Tuning a minibinder against an elongation factor Tu-like protein

The target is an elongation factor Tu-like protein from Propionibacteriales, possibly just one domain of it. Its site combines strands with neighboring loops and offers both hydrophobic and charged side chains. The binder is a helical protein of 85 residues.

Target sequence: MTSMGKFIFEIRDAFDPLDGYEGDVTLAGVRVDYDGDSLAVGDTLLVPVSGGRTVRSTVAQFPLTSFTDRDLRAISVVGVTAADVLIGSRAERATD

Starting binder: SEKEFEKAFKAVKKLLSVYLRVKFLGEGLSPEEAKAATKEEMKKVEKMSKKKRKKAIKIYEKSTKGIPGKGNKKDLEKILDLAAQ

Backbone model:
Amino acid sequence: MTSMGKFIFEIRDAFDPLDGYEGDVTLAGVRVDYDGDSLAVGDTLLVPVSGGRTVRSTVAQFPLTSFTDRDLRAISVVGVTAADVLIGSRAERATD
Amino acid sequence: SEKEFEKAFKAVKKLLSVYLRVKFLGEGLSPEEAKAATKEEMKKVEKMSKKKRKKAIKIYEKSTKGIPGKGNKKDLEKILDLAAQ
Repeated sequence: MTSMGKFIFEIRDAFDPLDGYEGDVTLAGVRVDYDGDSLAVGDTLLVPVSGGRTVRSTVAQFPLTSFTDRDLRAISVVGVTAADVLIGSRAERATD
Repeated sequence: SEKEFEKAFKAVKKLLSVYLRVKFLGEGLSPEEAKAATKEEMKKVEKMSKKKRKKAIKIYEKSTKGIPGKGNKKDLEKILDLAAQ
């Protein structure tokens, strides 16, 4: 098992991707812990949803690739919708 | 062409919309407040004259260097300032 770096992302908002952008939802938020390889398209992001469940989503796009002000990021993912995402929760990169 | 111009400006609007949403969240606005504030700023962008839109596209293309989503904060703020004139 490769020791993948930690990537933990606190979700501040979730909204439908803009027309022409990839994914089922754009997650806006803050990197709160980060080590090792950067999050990349195709990575699995574990997203907490209502009902106490966690959904495996796939990173589809980074709508802001050069925006480095503070730890703010936007991540578009496939496999979860804006309505299901728990605002304030923490998503993590899967290491399995 | 007119079709290429509209496509180019649509790309500018898409990037600005995402940038503003993230910026306002970083300033401490709630999701609803950030959405509303972004909508208000984008009204100014939508009202830009064709002349200002051409300037905005030039700033955007120089800033992104043809890479979608790439761009620096300073150049995006220049476009927003142009829209506010």

At the start, the binder's first helix lies against the target's L18, L64, F67 and L72, with salt bridges to D13 and D19, while a binder loop hydrogen-bonds to the target's T65. All structures and binding changes here are computed predictions, and none has been checked by measurement. Each trial is compared with the working design, meaning the best one so far.

Trial 1 is K73Y, in the binder's fourth helix, where the lysine forms a salt bridge with the target's D69. With this replacement, predicted binding improves. The tyrosine rests against the target's S66, F67 and T68, and its backbone hydrogen-bonds to S66. A broad ring covering this loop is probably worth more than an exposed charge pair. K73Y enters the working design.

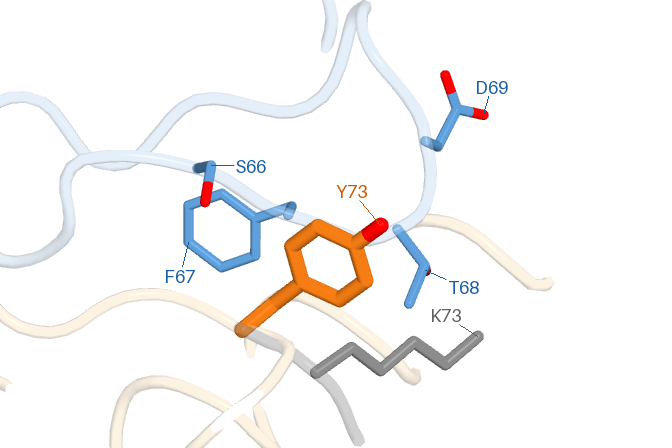
K73Y beside the target's S66, F67, T68 and D69, with the old side chain gray, the new one orange and target residues blue. Each close-up shows one of several predicted models, with close polar atoms joined by dashes; the description keeps to bonds found in a majority of the models.

Trial 2 is F5E + R21H + L25F, all in the first helix. F5 has no stable target contact, R21 pairs with the target's D13 and leans on F15, and L25 meets the target's R12 and D13. The variant is predicted to fall far short of the working design. The phenylalanine at 25 reaches the target's A28 but lacks the backbone hydrogen bond to R12, and the histidine only grazes D13. Losing the salt bridge is a plausible cause, though the replacements cannot be separated.

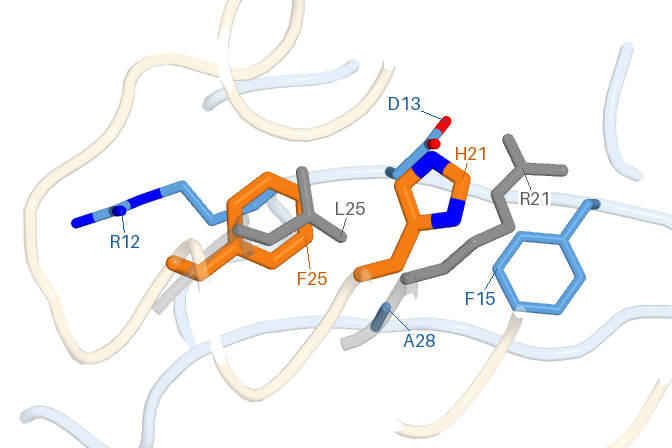
L25F and R21H near the target's R12, D13, F15 and A28.

Trial 3 is L15F + V22P. In the first helix, L15 sits against the target's L64, and V22 against F67 and L72. The model gives severely impaired binding, with no reliable placement of the binder. Proline may disrupt the helix, or phenylalanine may crowd the interface.

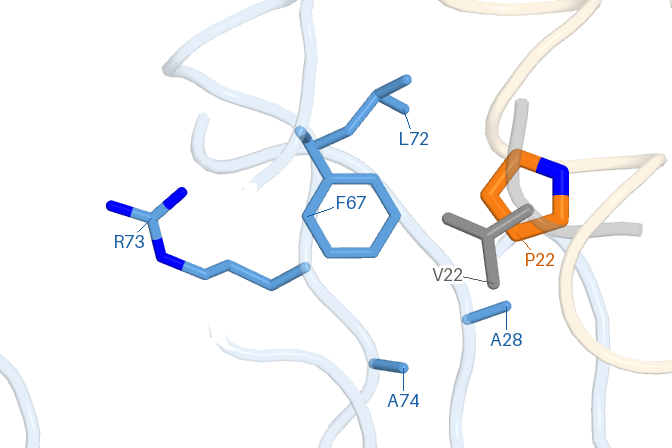
V22P with the target's A28, F67, L72, R73 and A74.

Trial 4 is L15F + L25Y + P31K. L15 contacts the target's L64, L25 contacts R12 and D13, and P31, in the second helix, rests on D13. Predicted binding suffers badly, and the complex has no trustworthy arrangement. All three side chains grow, so crowding is possible. L15F is shared with the previous trial, but neither isolates it.

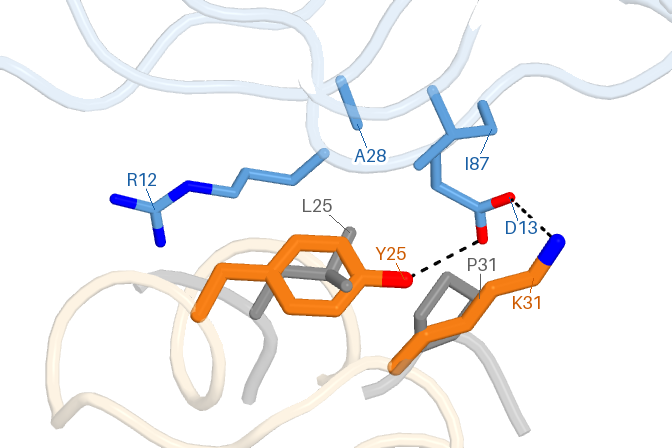
L25Y and P31K near the target's R12, D13, A28 and I87.

Trial 5 is M48L, at a binder loop position with no lasting target contact. This variant is expected to perform much like the working design. Leucine also stays clear of the target, as suits a conservative swap away from the interface. The working design keeps methionine.

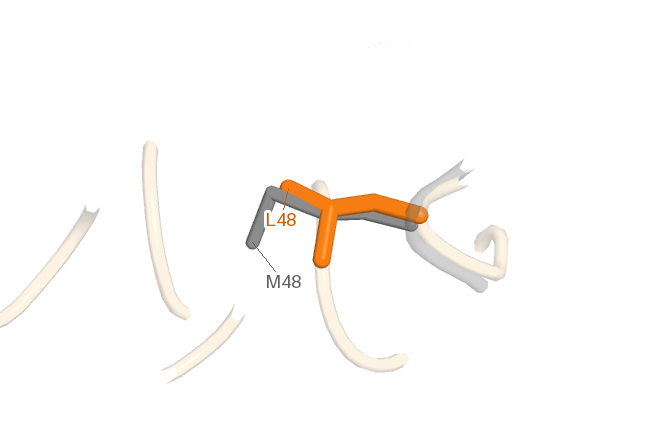
M48L, with no target residue close enough to be drawn.

Trial 6 is A36K + I67N + G71Y. A36, in the second helix, and the loop residue I67 have no steady hold on the target, while G71 hydrogen-bonds through its backbone to the target's T65. The model reports improved binding. The tyrosine lies on the target's L64 and S66 and hydrogen-bonds to the S66 backbone, while K36 and N67 stay out of contact. The binder's K14 also trades its salt bridge with the target's D19 for a backbone hydrogen bond. No single replacement can be credited, and all three go forward.

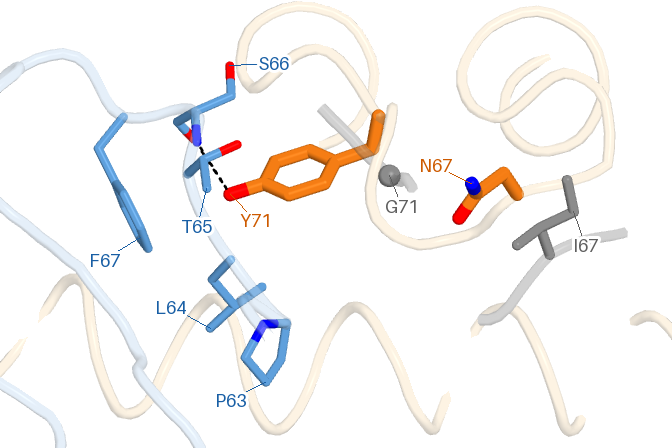
G71Y and I67N beside the target's loop from P63 to F67.

Trial 7 is L15I. This first-helix leucine now just brushes the target's Y21 and L64. For so modest a replacement, predicted binding drops sharply. Isoleucine does pack against L64, but the binder's K14 loses its packing on the target's L18 and Y21, and the binder's V18 leaves the target's F15. Branching close to the backbone may change how the helix sits.

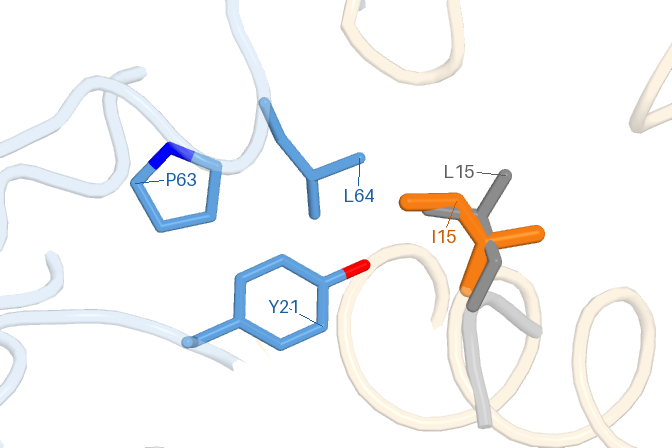
L15I with the target's Y21, P63 and L64.

Trial 8 is Y19S, replacing a first-helix tyrosine that lies against the target's F67. The variant is predicted to do far worse than the working design, and no dependable bound structure emerges. Serine is small and polar, so the likely loss is the ring that covers F67.

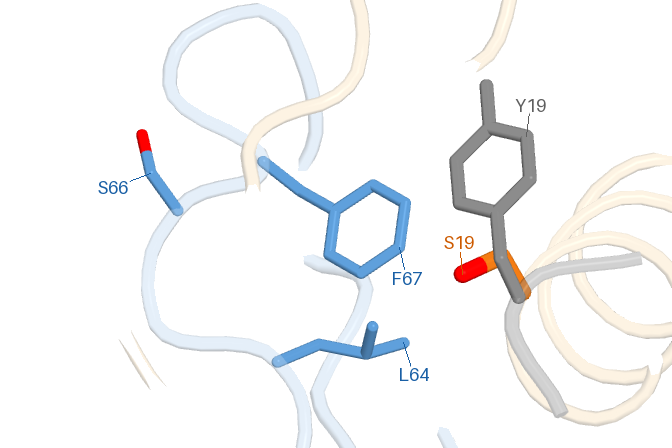
Y19S with the target's L64, S66 and F67.

Trial 9 is Y19H + V22Y + Y73W. Y19 touches the target's F67, V22 nestles among A28, L64, F67 and L72, and Y73 covers S66 through T68. Modelled binding is heavily impaired, and the binder's position is uncertain. Tyrosine may be too big for the valine's space, and histidine too polar a partner for F67, but the trial cannot assign blame.

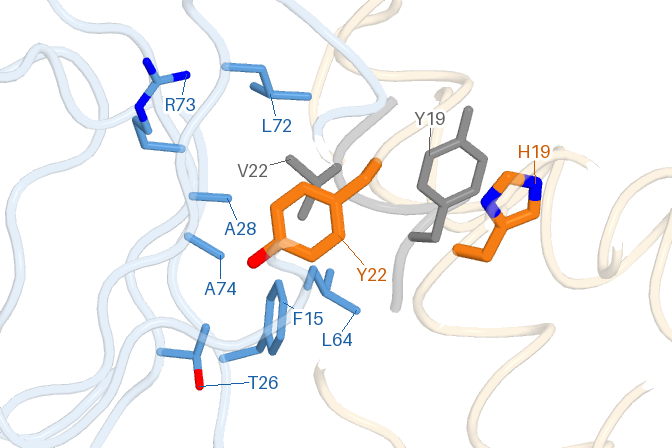
V22Y and Y19H near the target's F15, A28, L64 and L72.

Trial 10 is Y73W alone, where tyrosine packs along the target's S66, F67 and T68. Predicted binding is essentially unaffected. Tryptophan keeps those contacts and the backbone hydrogen bond to S66, so either ring seems to serve. This points to Y19H, V22Y or both as the trouble in trial 9. Tyrosine stays.

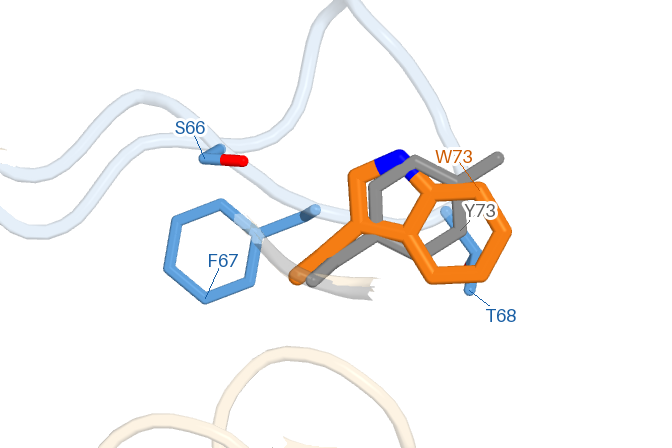
Y73W beside the target's S66, F67 and T68.

Trial 11 is L15A + V22A. L15 lightly touches the target's Y21 and L64, and V22 contacts A28, L64, F67 and L72. The variant is expected to underperform the working design by a wide margin, with no convincing docked structure. Alanine suits helices, so lost hydrophobic bulk is a likelier explanation than a broken helix.

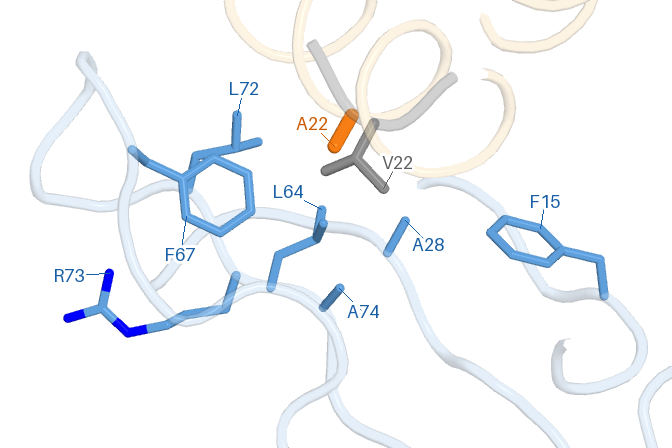
V22A with the target's F15, A28, L64, F67 and L72.

Trial 12 is K14F + K23M, both in the first helix. K14 lies along the target's L18, D19 and Y21 and hydrogen-bonds to the D19 backbone, while K23 rests on the target's F67. The prediction is greatly weakened binding, without a well-defined complex. A rigid ring may fit poorly where a flexible lysine did, but K23M could equally be responsible.

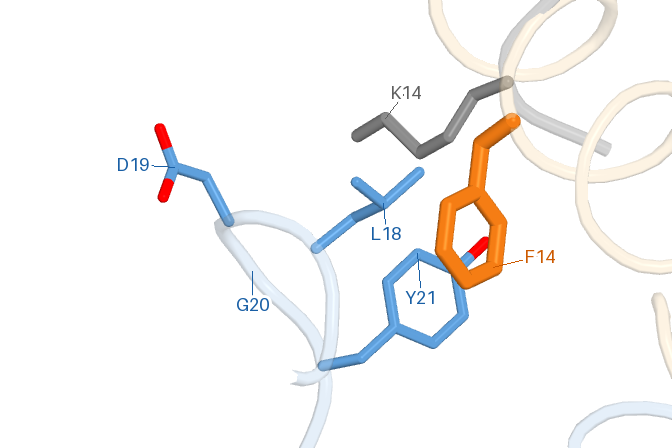
K14F beside the target's L18, D19, G20 and Y21.

Trial 13 is P31I + Y73F. P31 rests on the target's D13, and Y73 on S66 through T68. Computed binding suffers greatly. Phenylalanine preserves the tyrosine's contacts and isoleucine adds the target's I87, but the binder's L25 loses its backbone hydrogen bond to R12, and K14 slips off the target's L18. Since tryptophan serves at 73 without a hydroxyl, suspicion leans toward P31I, though it is not isolated.

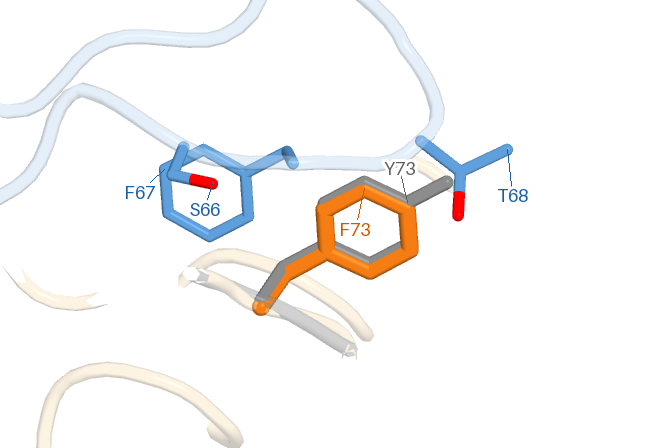
Y73F beside the target's S66, F67 and T68.

Trial 14 is M48L + Y71G. M48 is away from the target, while Y71 packs on the target's L64 and S66 and hydrogen-bonds to the S66 backbone. This variant is predicted to outperform the working design. Glycine hardly touches those residues, but the binder's G69 gains a backbone-to-backbone hydrogen bond with the target's T65, and the binder's L15 and Y19 return to L64. M48L was neutral on an earlier working design, so the likelier cause is glycine letting the loop settle. That also casts doubt on the tyrosine's part in trial 6. Both replacements go forward.

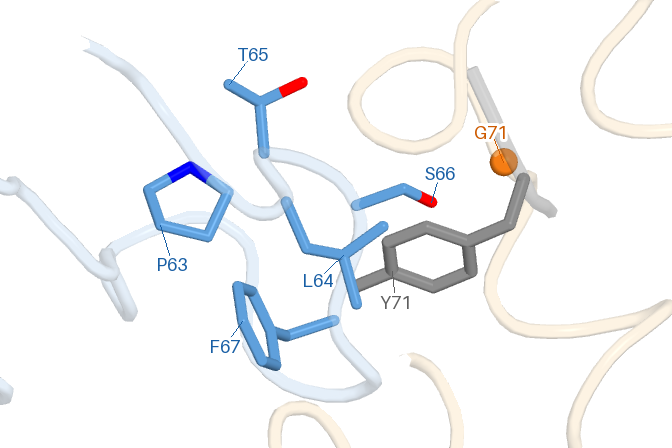
Y71G beside the target's loop from P63 to F67.

Trial 15 is L15P, where leucine again packs against the target's L64. The model gives much poorer binding. Proline only skims the target's L18, Y21 and L64, and the binder's G69 loses its hydrogen bonds to T65. Lacking a backbone NH, proline probably distorts the first helix as well as removing the leucine's reach.

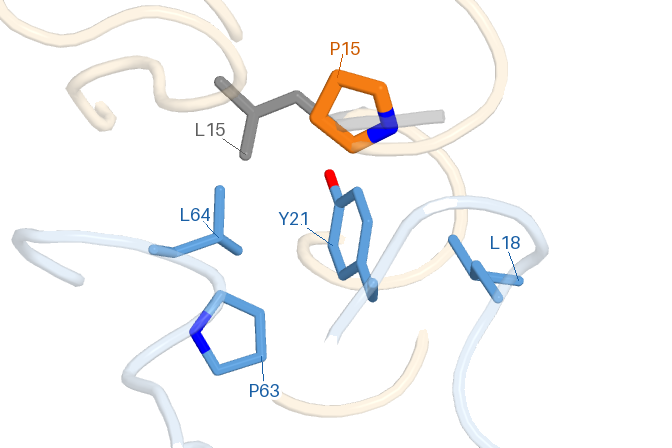
L15P with the target's L18, Y21, P63 and L64.

Trial 16 is R21W + G69M. R21 forms a salt bridge with the target's D13 and leans on F15, while the loop residue G69 bonds backbone to backbone with the target's T65. Predicted binding falls steeply. Tryptophan still contacts D13 and F15 and hydrogen-bonds to D13, but has no charge. Methionine reaches the target's F62 and keeps a hydrogen bond to T65, but not the backbone pairing. Either loss could outweigh the added packing.

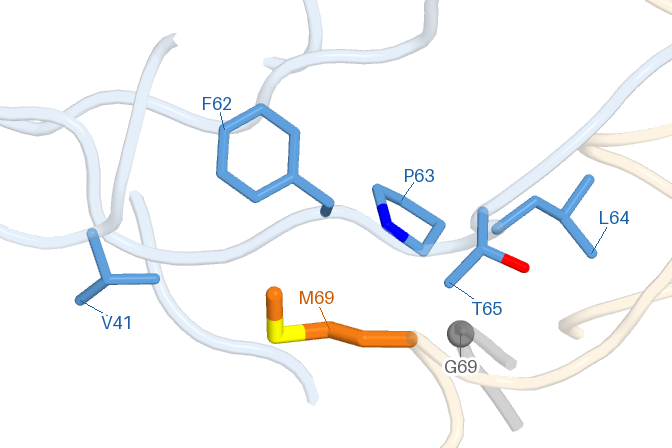
G69M with the target's V41, F62, P63, L64 and T65.

Trial 17 is K14I. The lysine packs along the target's L18, D19 and Y21, and holds D19 by a salt bridge and a hydrogen bond to its backbone. The variant is expected to match the working design, more or less. Isoleucine retains the packing, and the binder's K10 takes up a salt bridge with D19, which may offset the lost charge. Lysine stays.

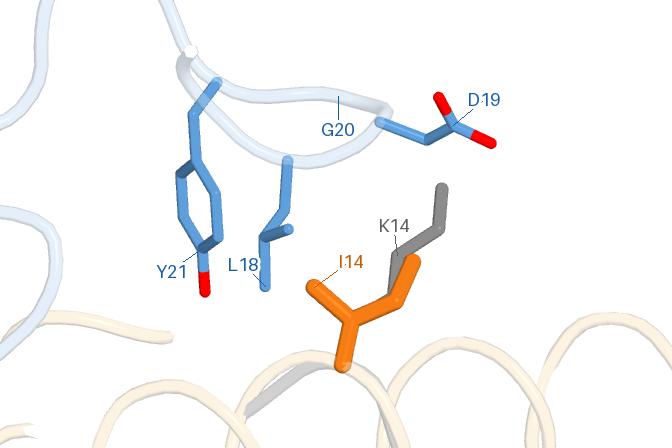
K14I beside the target's L18, D19, G20 and Y21.

Trial 18 is E77P, at a fourth-helix glutamate that only grazes the target's T68. Modelled binding is strongly impaired. Proline makes no steady contact, the binder's V22 leaves the target's L72, and K14 loses part of its hold on the target's D19 and Y21. With so little direct contact at stake, a distorted helix is the likely reason.

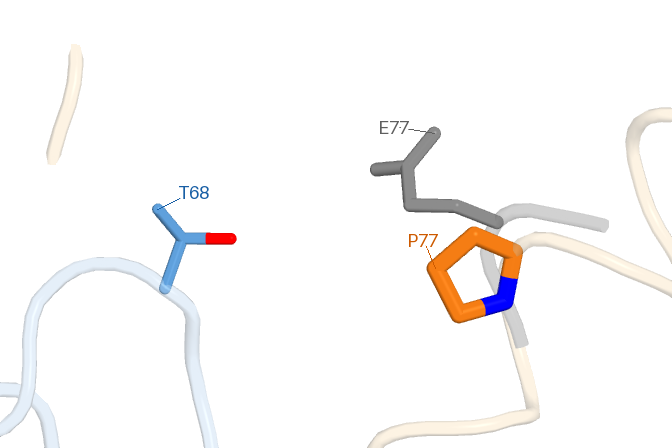
E77P near the target's T68.

Trial 19 is P31R + Y73I. P31 sits on the target's D13, and Y73 covers S66 through T68. Predicted binding is far worse. Arginine gains a salt bridge to D13 and touches the target's I87, while isoleucine shifts toward L64 and T65 and gives up T68. The binder's K14 meanwhile comes away from the target's D19 and Y21. The new contacts may come at the price of a shifted binder, and either replacement could be the cause.

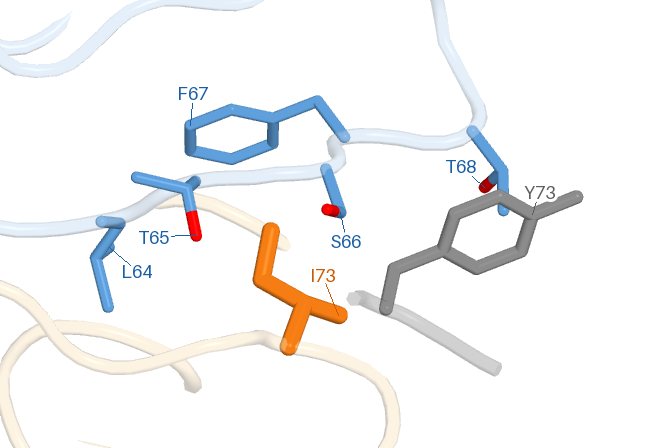
Y73I beside the target's loop from L64 to T68.

The best design overall is the one from trial 14, carrying A36K + M48L + I67N + K73Y, with glycine restored at 71. It is predicted to bind far better than the start, with a confidently modelled interface. Only Y73 among the replacements steadily touches the target, so contacts do not explain what the others contribute.

Final binder: SEKEFEKAFKAVKKLLSVYLRVKFLGEGLSPEEAKKATKEEMKKVEKLSKKKRKKAIKIYEKSTKGNPGKGNYKDLEKILDLAAQ

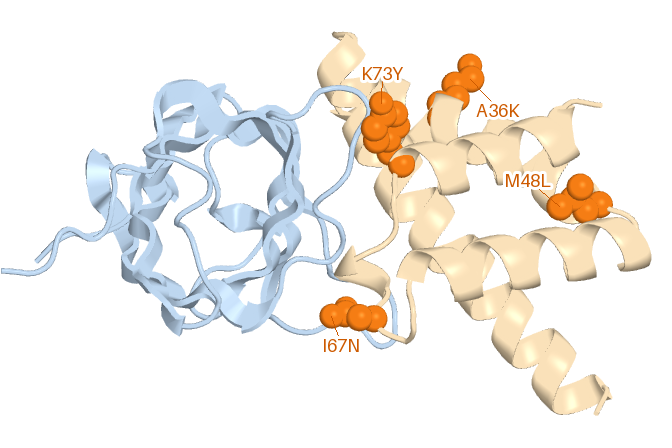
The final complex, with the target pale blue, the binder pale orange and side chains that differ from the start shown as orange spheres.

The predictions favor an intact first helix that fits closely against the target's L64, F67 and L72, with leucine at binder position 15, tyrosine at 19 and valine at 22, and the fourth helix's L76 also resting on L64. The evidence is direct for 15 and 19, while 22 was only changed in combination. Along the target's S66 to T68, they favor a large aromatic at binder position 73, either tyrosine or tryptophan, and glycines at 69 and 71 appear to help the binder's loop pair with the T65 backbone.

Around the target's R12 and D13, the safest predicted choice is to keep the binder's R21, L25 and P31, although none was varied alone. Binder position 14 accepts lysine or isoleucine against the target's L18, D19 and Y21, with K10 able to supply the charge. The predictions argue against proline at 15 or 77 within the helices, against shrinking or reshaping the first helix's hydrophobic side chains, and against adding bulk simply to gain contacts.